The starting design was a 78-residue minibinder that sat against the edge of a β-sheet in its target, a galectin from Gammaproteobacteria (possibly one domain of the protein). The binder's third strand paired with a target strand, while its first helix and fourth strand covered a neighbouring hydrophobic patch. All structures and binding changes described here were computed, not measured.

Target sequence: MTYEFPEELEFFERGFGYSSEYDHDEGQFSFLMDYGTGEKLIFTHSPFGNNSVSVKLFQGAELVFHIYKEQVTSIAFQAWGREQILRVYLDDDSNNFLVYFNPKPRLKYCEPNM

Starting binder: SNRVKLLKGYPTIDKDGLLHLHWEFEIDPKTVTVKQFREVIDERRAIAKAYGMNMEIEAWPNDDGTWSLEIELSEPPN

Computed backbone of the complex, before any changes:
């Protein structure tokens, strides 16, 4: 079973382009935000595969931060004040995975106690 | 690694009496490796597991091209 997620056009309207990780045949949808000042954000999700999200943050060519999670239940664009985010919902509702993409990249992620 | 610089580490107690542990790091992307970055997080994840705590991570770029990383562990509510 797949999850609800934004269509490609919604990503493009918000300034994302395709990323090199995009693979239609594997059901891997990947989008790049290039901030022009050296920061890059790659958002990858796989709704027809393992229900996963991978988020990578770069400074120039250097990978700074990488979060990978499975058991995604939905993905939504939201506006929070002056910021726009991709909110990734996981099977545990106490587990916030927030990808701030406009105006600047910022990640916030919680791993609940097991 | 020398390139993931610990700026601060400290405990707090919230209004409900629950313990929080805080770390603030500065990352130089020109010298840091993915392995070093993962090790910092994995070390705190191990602490969180050992003490039954939730782990929260936040990361963002600074104006000077470095990145900030904050890790917070917190006791779950009873």
């Amino acid at each position: 079973m797949t999850y609800e997620f934004p269509e490609e056009l919604e990503f493009f309207e918000r300034g994302f382009g395709y990323s090199s990780e995009y693979d239609h045949d594997e059901g891997q949808f990947s989008f790049l935000m290039d901030y022009g000042t050296g920061e890059k954000l790659i958002f990858t999700h796989s709704p027809f595969g393992n229900n996963s999200v991978s988020v990578k943050l770069f400074q120039g060519a250097e990978l700074v931060f990488h979060i990978y999670k499975e058991q995604v239940t939905s993905i939504a664009f939201q506006a929070w004040g002056r910021e726009q985010i991709l909110r990734v919902y996981l099977d545990d509702d106490s587990n916030n995975f927030l990808v701030y993409f406009n105006p600047k990249p910022r990640l916030k992620y919680c791993e609940p106690n097991m | 690694s020398n390139r993931v610089k610990l700026l601060k580490g400290y405990p707090t107690i919230d209004k409900d009496g629950l313990l929080h542990l805080h770390w603030e790091f500065e990352i130089d992307p020109k010298t840091v490796t993915v392995k070093q970055f993962r090790e910092v997080i994995d070390e705190r994840r191990a602490i969180a597991k050992a003490y039954g705590m939730n782990m929260e991570i936040e990361a963002w770029p600074n104006d000077d091209g470095t990145w900030s990383l904050e890790i917070e562990l917190s006791e779950p509510p009873n």

Binder residues Met55, Ile57 and Ala59 formed backbone hydrogen bonds with the target's Glu111, Tyr109 and Leu107, respectively. The hydrophobic patch comprised the target's Leu57, Leu63, Val64 and Phe65. Each candidate was built from, and compared with, the best design up to that point, called the parent.

The first candidate was Arg45Tyr+Gly52His. In the parent, Arg45 on the first helix formed a salt bridge with the target's Glu111, and loop residue Gly52 made a backbone hydrogen bond to the target's Asn113. The pair probably left the binder holding the target about as tightly, and the parent was kept. Tyr45 lay against target Met114, while His52 only brushed Asn113 and Met114. Both original polar contacts were gone, along with some contacts elsewhere, so either they contributed little or the new packing compensated.

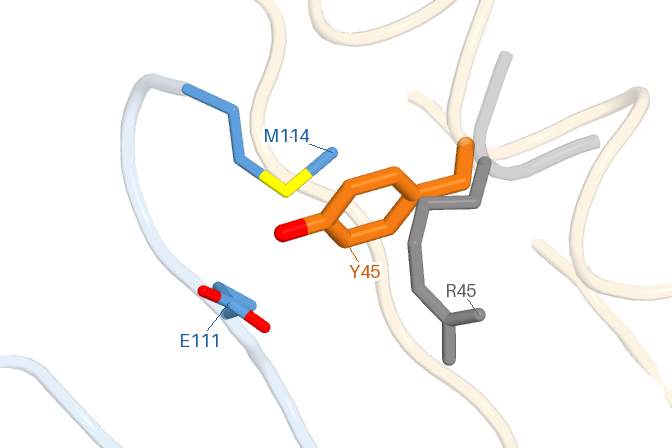
Arg45Tyr beside target Glu111 and Met114, with the old side chain in gray, the new one in orange and target residues in blue. These views use one predicted model apiece and draw its polar contacts as dashes; a bond that most other predictions lack is treated as absent in the text.

Trp60Tyr changed a third-strand residue that rested on the target's Arg106. When it was applied, binding was predicted to persist essentially unchanged. Tyrosine rested on the same arginine, suggesting that the smaller aromatic ring offered enough surface.

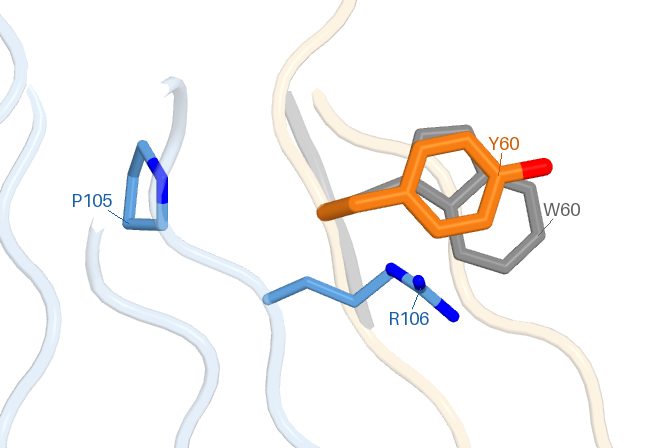
Trp60Tyr with target Pro105 and Arg106.

Arg45Lys+Met53Leu altered the binder's salt-bridge partner for target Glu111, along with a loop residue that grazed target Asn113. Carrying both, the binder was expected to bind much as before. Leu53 remained peripheral, Lys45 scarcely reached Glu111, and binder Asn54 lost its packing against target Pro112. Keeping the positive charge did not preserve the bridge, which again appeared dispensable.

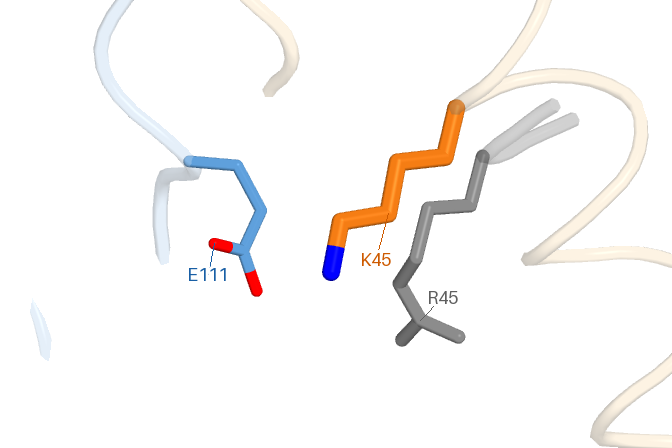
Arg45Lys with target Glu111.

Trp67Ala removed a large fourth-strand side chain that lay across the target's Glu39, Leu57, Gln59 and Val64 and hydrogen-bonded to Gln59. The replacement left predicted binding about as tight as the parent's. Ala67 and binder Ile27 now met target Phe65, while binder Ile41 lost it. The binder's Asn62 gained a backbone hydrogen bond to Gln59, and its Asp63 came near the like-charged Glu39. This rearrangement may have made up for the missing ring.

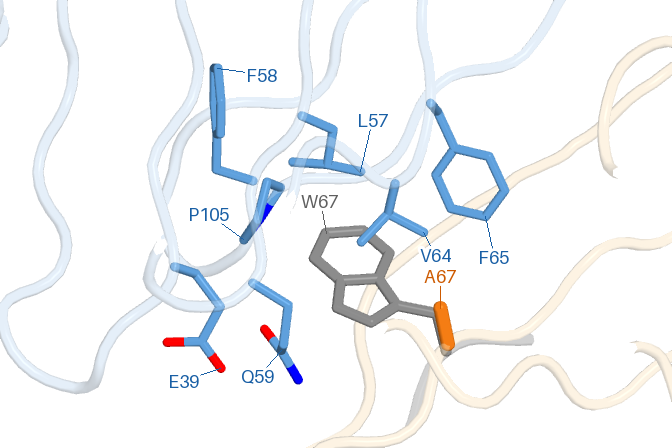
Trp67Ala among target Glu39, Leu57, Gln59, Val64 and Phe65.

Met53Tyr put an aromatic ring in the binder loop, where methionine had only skimmed the target's Asn113. With this replacement, the modelled hold on the target stayed about the same. Tyrosine made equally little contact, consistent with a position on the fringe of the interface.

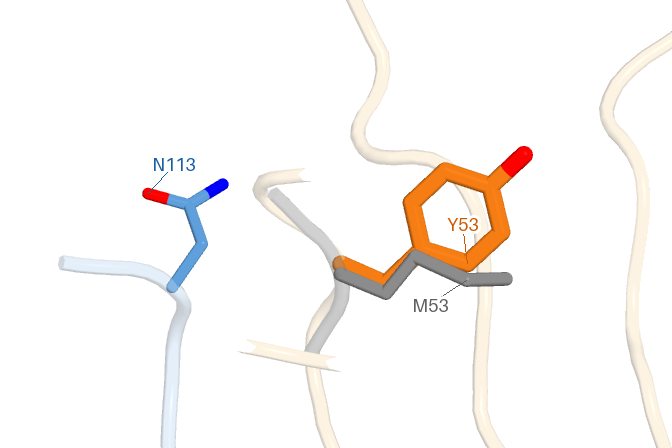
Met53Tyr near target Asn113.

Gly52Gln added a side chain to the glycine whose backbone bonded to the target's Asn113. So modified, the binder was predicted to bind as readily as before. The hydrogen bond survived, as a backbone contact often can when the side chain changes, and the loop did not appear to need glycine's flexibility.

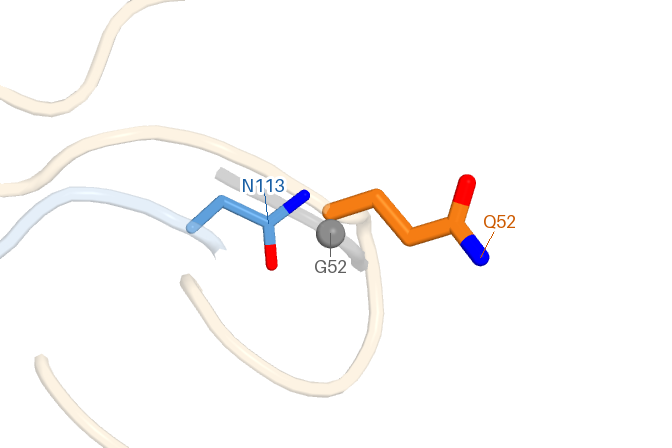
Gly52Gln beside target Asn113.

Glu56Phe replaced a third-strand acid that lay against the target's Lys108. It probably left affinity about where it had been. Phe56 leaned on target Cys110 instead, while binder Phe37 and Ile41 lost their respective contacts with target Val64 and Phe65. The added hydrophobic surface seemed to bring no net benefit.

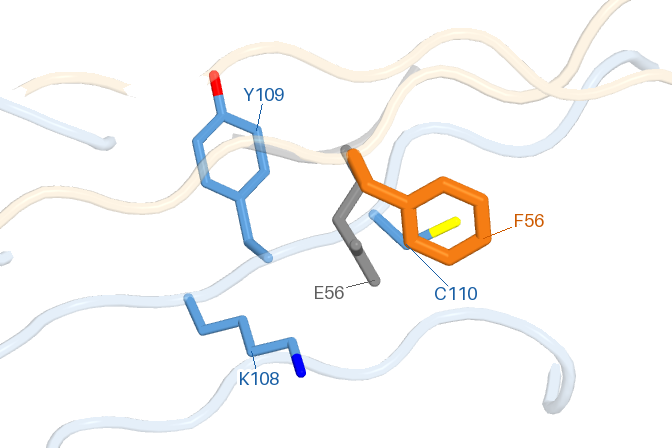
Glu56Phe with target Lys108, Tyr109 and Cys110.

Ile57Met changed the middle of the binder's pairing strand, where isoleucine touched the target's Phe65 and Tyr109 and bonded to the Tyr109 backbone. When it was introduced, binding was expected to hold steady, so the starting design remained the parent. Met57 kept both the packing and the backbone pairing with Tyr109 but no longer met Phe65, apparently at little cost.

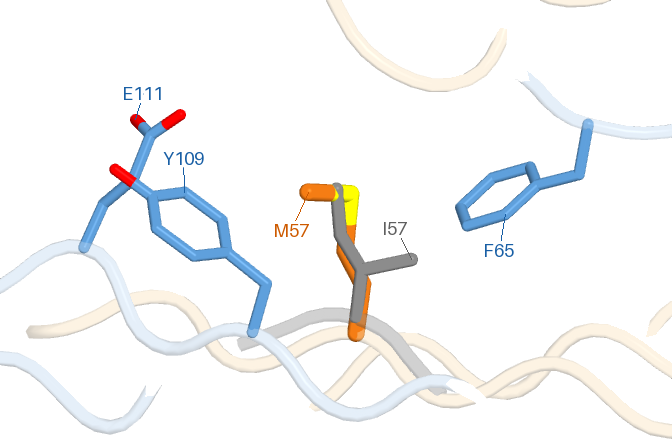
Ile57Met with target Phe65, Tyr109 and Glu111.

Ile57Val shortened that same isoleucine, which contacted target Phe65 and Tyr109, by one carbon. The binder was now predicted to bind far more readily, and this candidate became the parent. Val57 retained the Tyr109 packing and backbone pairing and gave up Phe65. Elsewhere, binder Phe37 lost target Val64, and binder Arg45 approached the like-charged target Lys69. These contacts did not explain the gain, particularly as methionine had kept and lost the same partners. One possibility was that valine combined a β-branched shape, which suits strands, with a size that let the paired strands settle more comfortably.

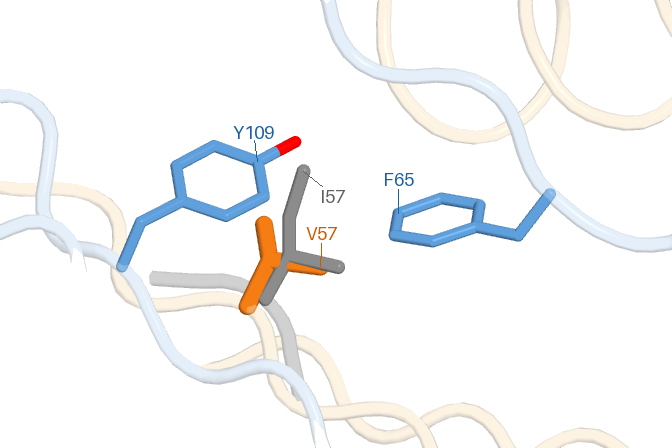
Ile57Val with target Phe65 and Tyr109.

Glu56Gln+Glu58Thr neutralized two acids on the new parent's third strand. Both had touched the target's Lys108, and Glu58 also lay against the target's Arg106 and formed a salt bridge with it. The pair probably left the binder attached less tightly, and it was not carried forward. Gln56 contacted target Lys108 and Cys110, while Thr58 still touched Arg106 without the bridge. Lost charge pairing with this basic stretch was a plausible cause, although the candidate did not separate the two replacements.

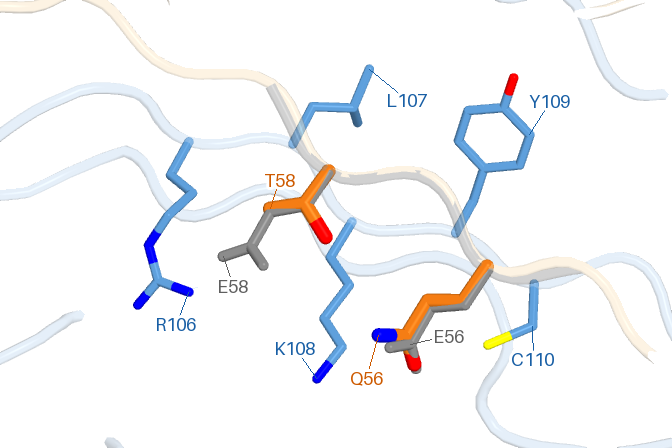
Glu56Gln+Glu58Thr along the target strand from Arg106 to Cys110.

Glu56Tyr replaced only the acid resting on target Lys108, leaving binder Glu58 intact. When it was applied, computed binding remained about level with the parent's. Like phenylalanine, tyrosine shifted to target Cys110. The charge at binder position 56 thus looked expendable, pointing toward position 58 as the likelier source of the preceding loss.

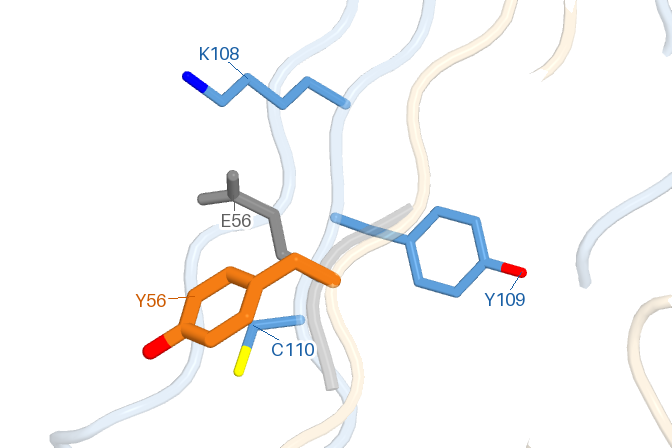
Glu56Tyr with target Lys108, Tyr109 and Cys110.

Gly9Ala+Arg38Asn changed residues in the binder's first strand and first helix, neither of which had a lasting contact with the target. With the pair in place, the binder was predicted to bind more readily, and both joined Val57 in the parent. Ala9 still made no stable contact, Asn38 only grazed target Phe65 and His66, and binder Trp67 lost its packing on target Glu39. The contacts offered no clear explanation. Alanine might have steadied the strand, or asparagine might have fitted better beside the patch, but neither was tested alone.

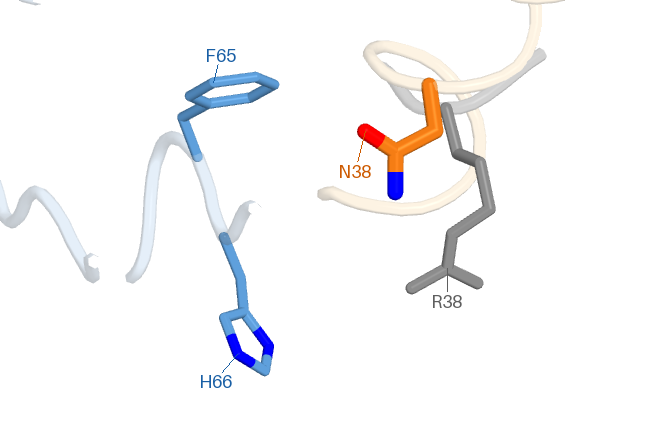
Arg38Asn near target Phe65 and His66.

Glu58Tyr removed the binder acid that bridged to target Arg106 and lay against both Arg106 and Lys108. It probably loosened binding, and the parent was retained. Tyr58 touched only Lys108. Binder Glu56 moved from Lys108 to target Cys110, Trp67 lost its packing on target Gln59, and binder Val34 picked up target Phe65. Both candidates lacking Glu58 had now fared worse, supporting the inference that its salt bridge mattered and that packing alone was a poor substitute.

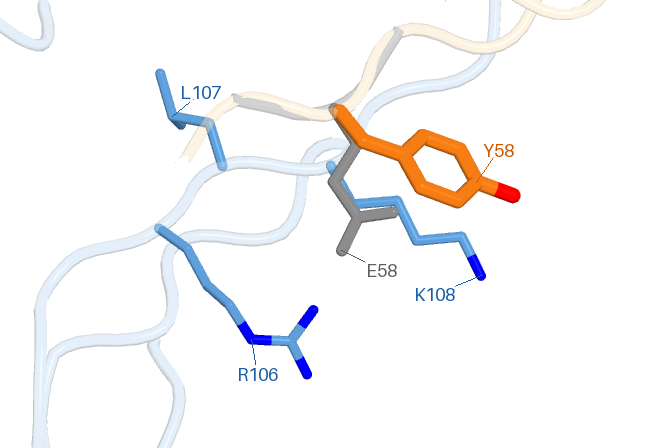
Glu58Tyr with target Arg106, Leu107 and Lys108.

Pro29Tyr+Asp63Ala altered two binder loops. In this parent, Pro29 nestled against the target's Gln59, Glu62 and Val64, and Asp63 formed a salt bridge with the target's Lys104. When both were applied, binding was expected to weaken, and the candidate was set aside. Tyr29 kept Gln59 and Val64 but lost Glu62, while Ala63 had no persistent partner. The missing bridge, the loss of proline's rigidity or both could have been responsible.

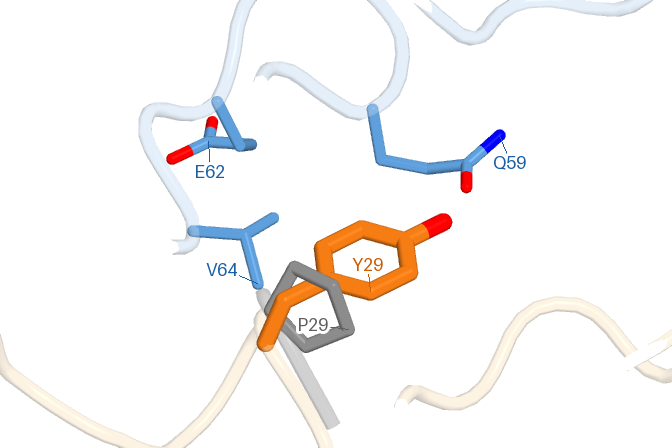
Pro29Tyr with target Gln59, Glu62 and Val64.

Ala59Ile enlarged a third-strand residue whose contact in this parent was limited to backbone pairing with the target's Leu107. The resulting binder was modelled as binding more readily and became the parent. Ile59 kept the pairing and reached target Leu57 and Phe65, while binder Trp67 regained target Glu39. The larger, β-branched side chain likely filled hydrophobic space that alanine had left open.

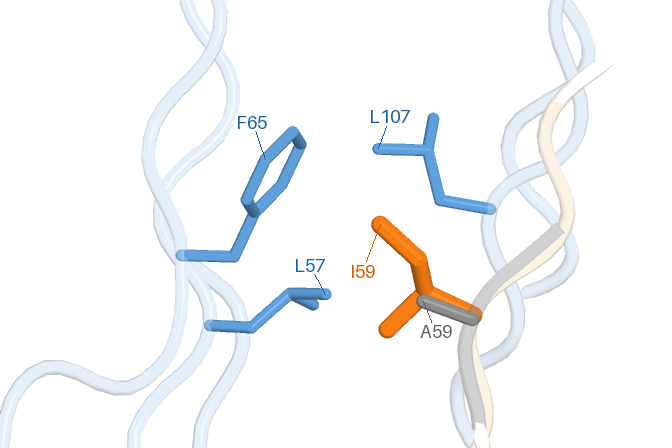
Ala59Ile with target Leu57, Phe65 and Leu107.

Glu56Asp shortened the binder acid lying on target Lys108 while preserving its charge. It probably left binding just about as tight, and the parent stood. Asp56 contacted target Cys110 instead, as the aromatic replacements had, suggesting that either partner served equally well.

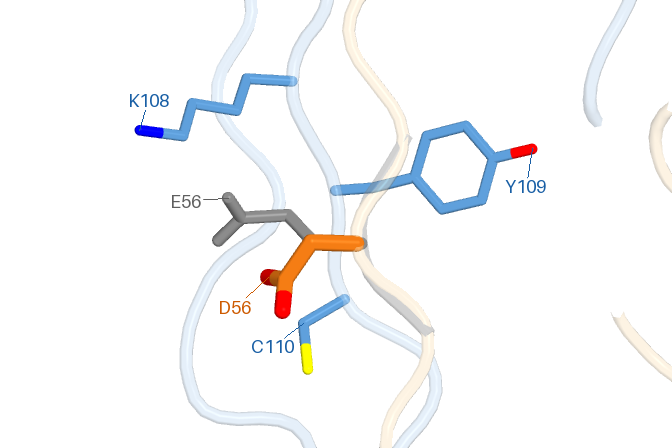
Glu56Asp with target Lys108, Tyr109 and Cys110.

The best design overall carried Gly9Ala+Arg38Asn+Ile57Val+Ala59Ile. It was predicted to bind far better than the starting design, and its interface was modelled with confidence.

Final binder: SNRVKLLKAYPTIDKDGLLHLHWEFEIDPKTVTVKQFNEVIDERRAIAKAYGMNMEVEIWPNDDGTWSLEIELSEPPN

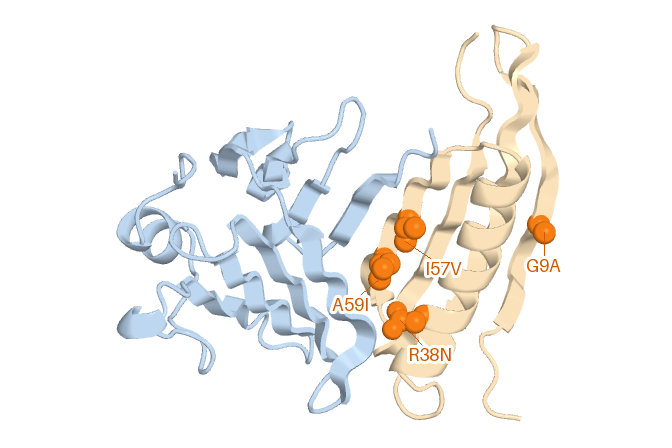
The whole final complex, with the target in pale blue, the binder in pale orange and side chains that differ from the start as orange spheres.

The predictions favored a binder strand paired through positions 55, 57 and 59 with the target's Glu111, Tyr109 and Leu107, and carrying carefully sized hydrophobic side chains. Valine did best at 57, against Tyr109, and isoleucine at 59, reaching target Leu57 and Phe65. Binder Val34, Phe37, Ile41 and Trp67 covered the rest of the hydrophobic patch, although the tryptophan had been replaceable in the starting design. Ala9 and Asn38 were favored as a pair, for uncertain reasons.

Among the binder's charged residues, the clearest preference was for glutamate at 58, opposite target Arg106. Binder positions 45, 52, 53 and 56 tolerated varied side chains without predicted gain, and either tryptophan or tyrosine served at 60. The predictions argued against going bulkier than valine at 57, leaving only alanine at 59, removing the acid at 58, or replacing Pro29 and Asp63 together.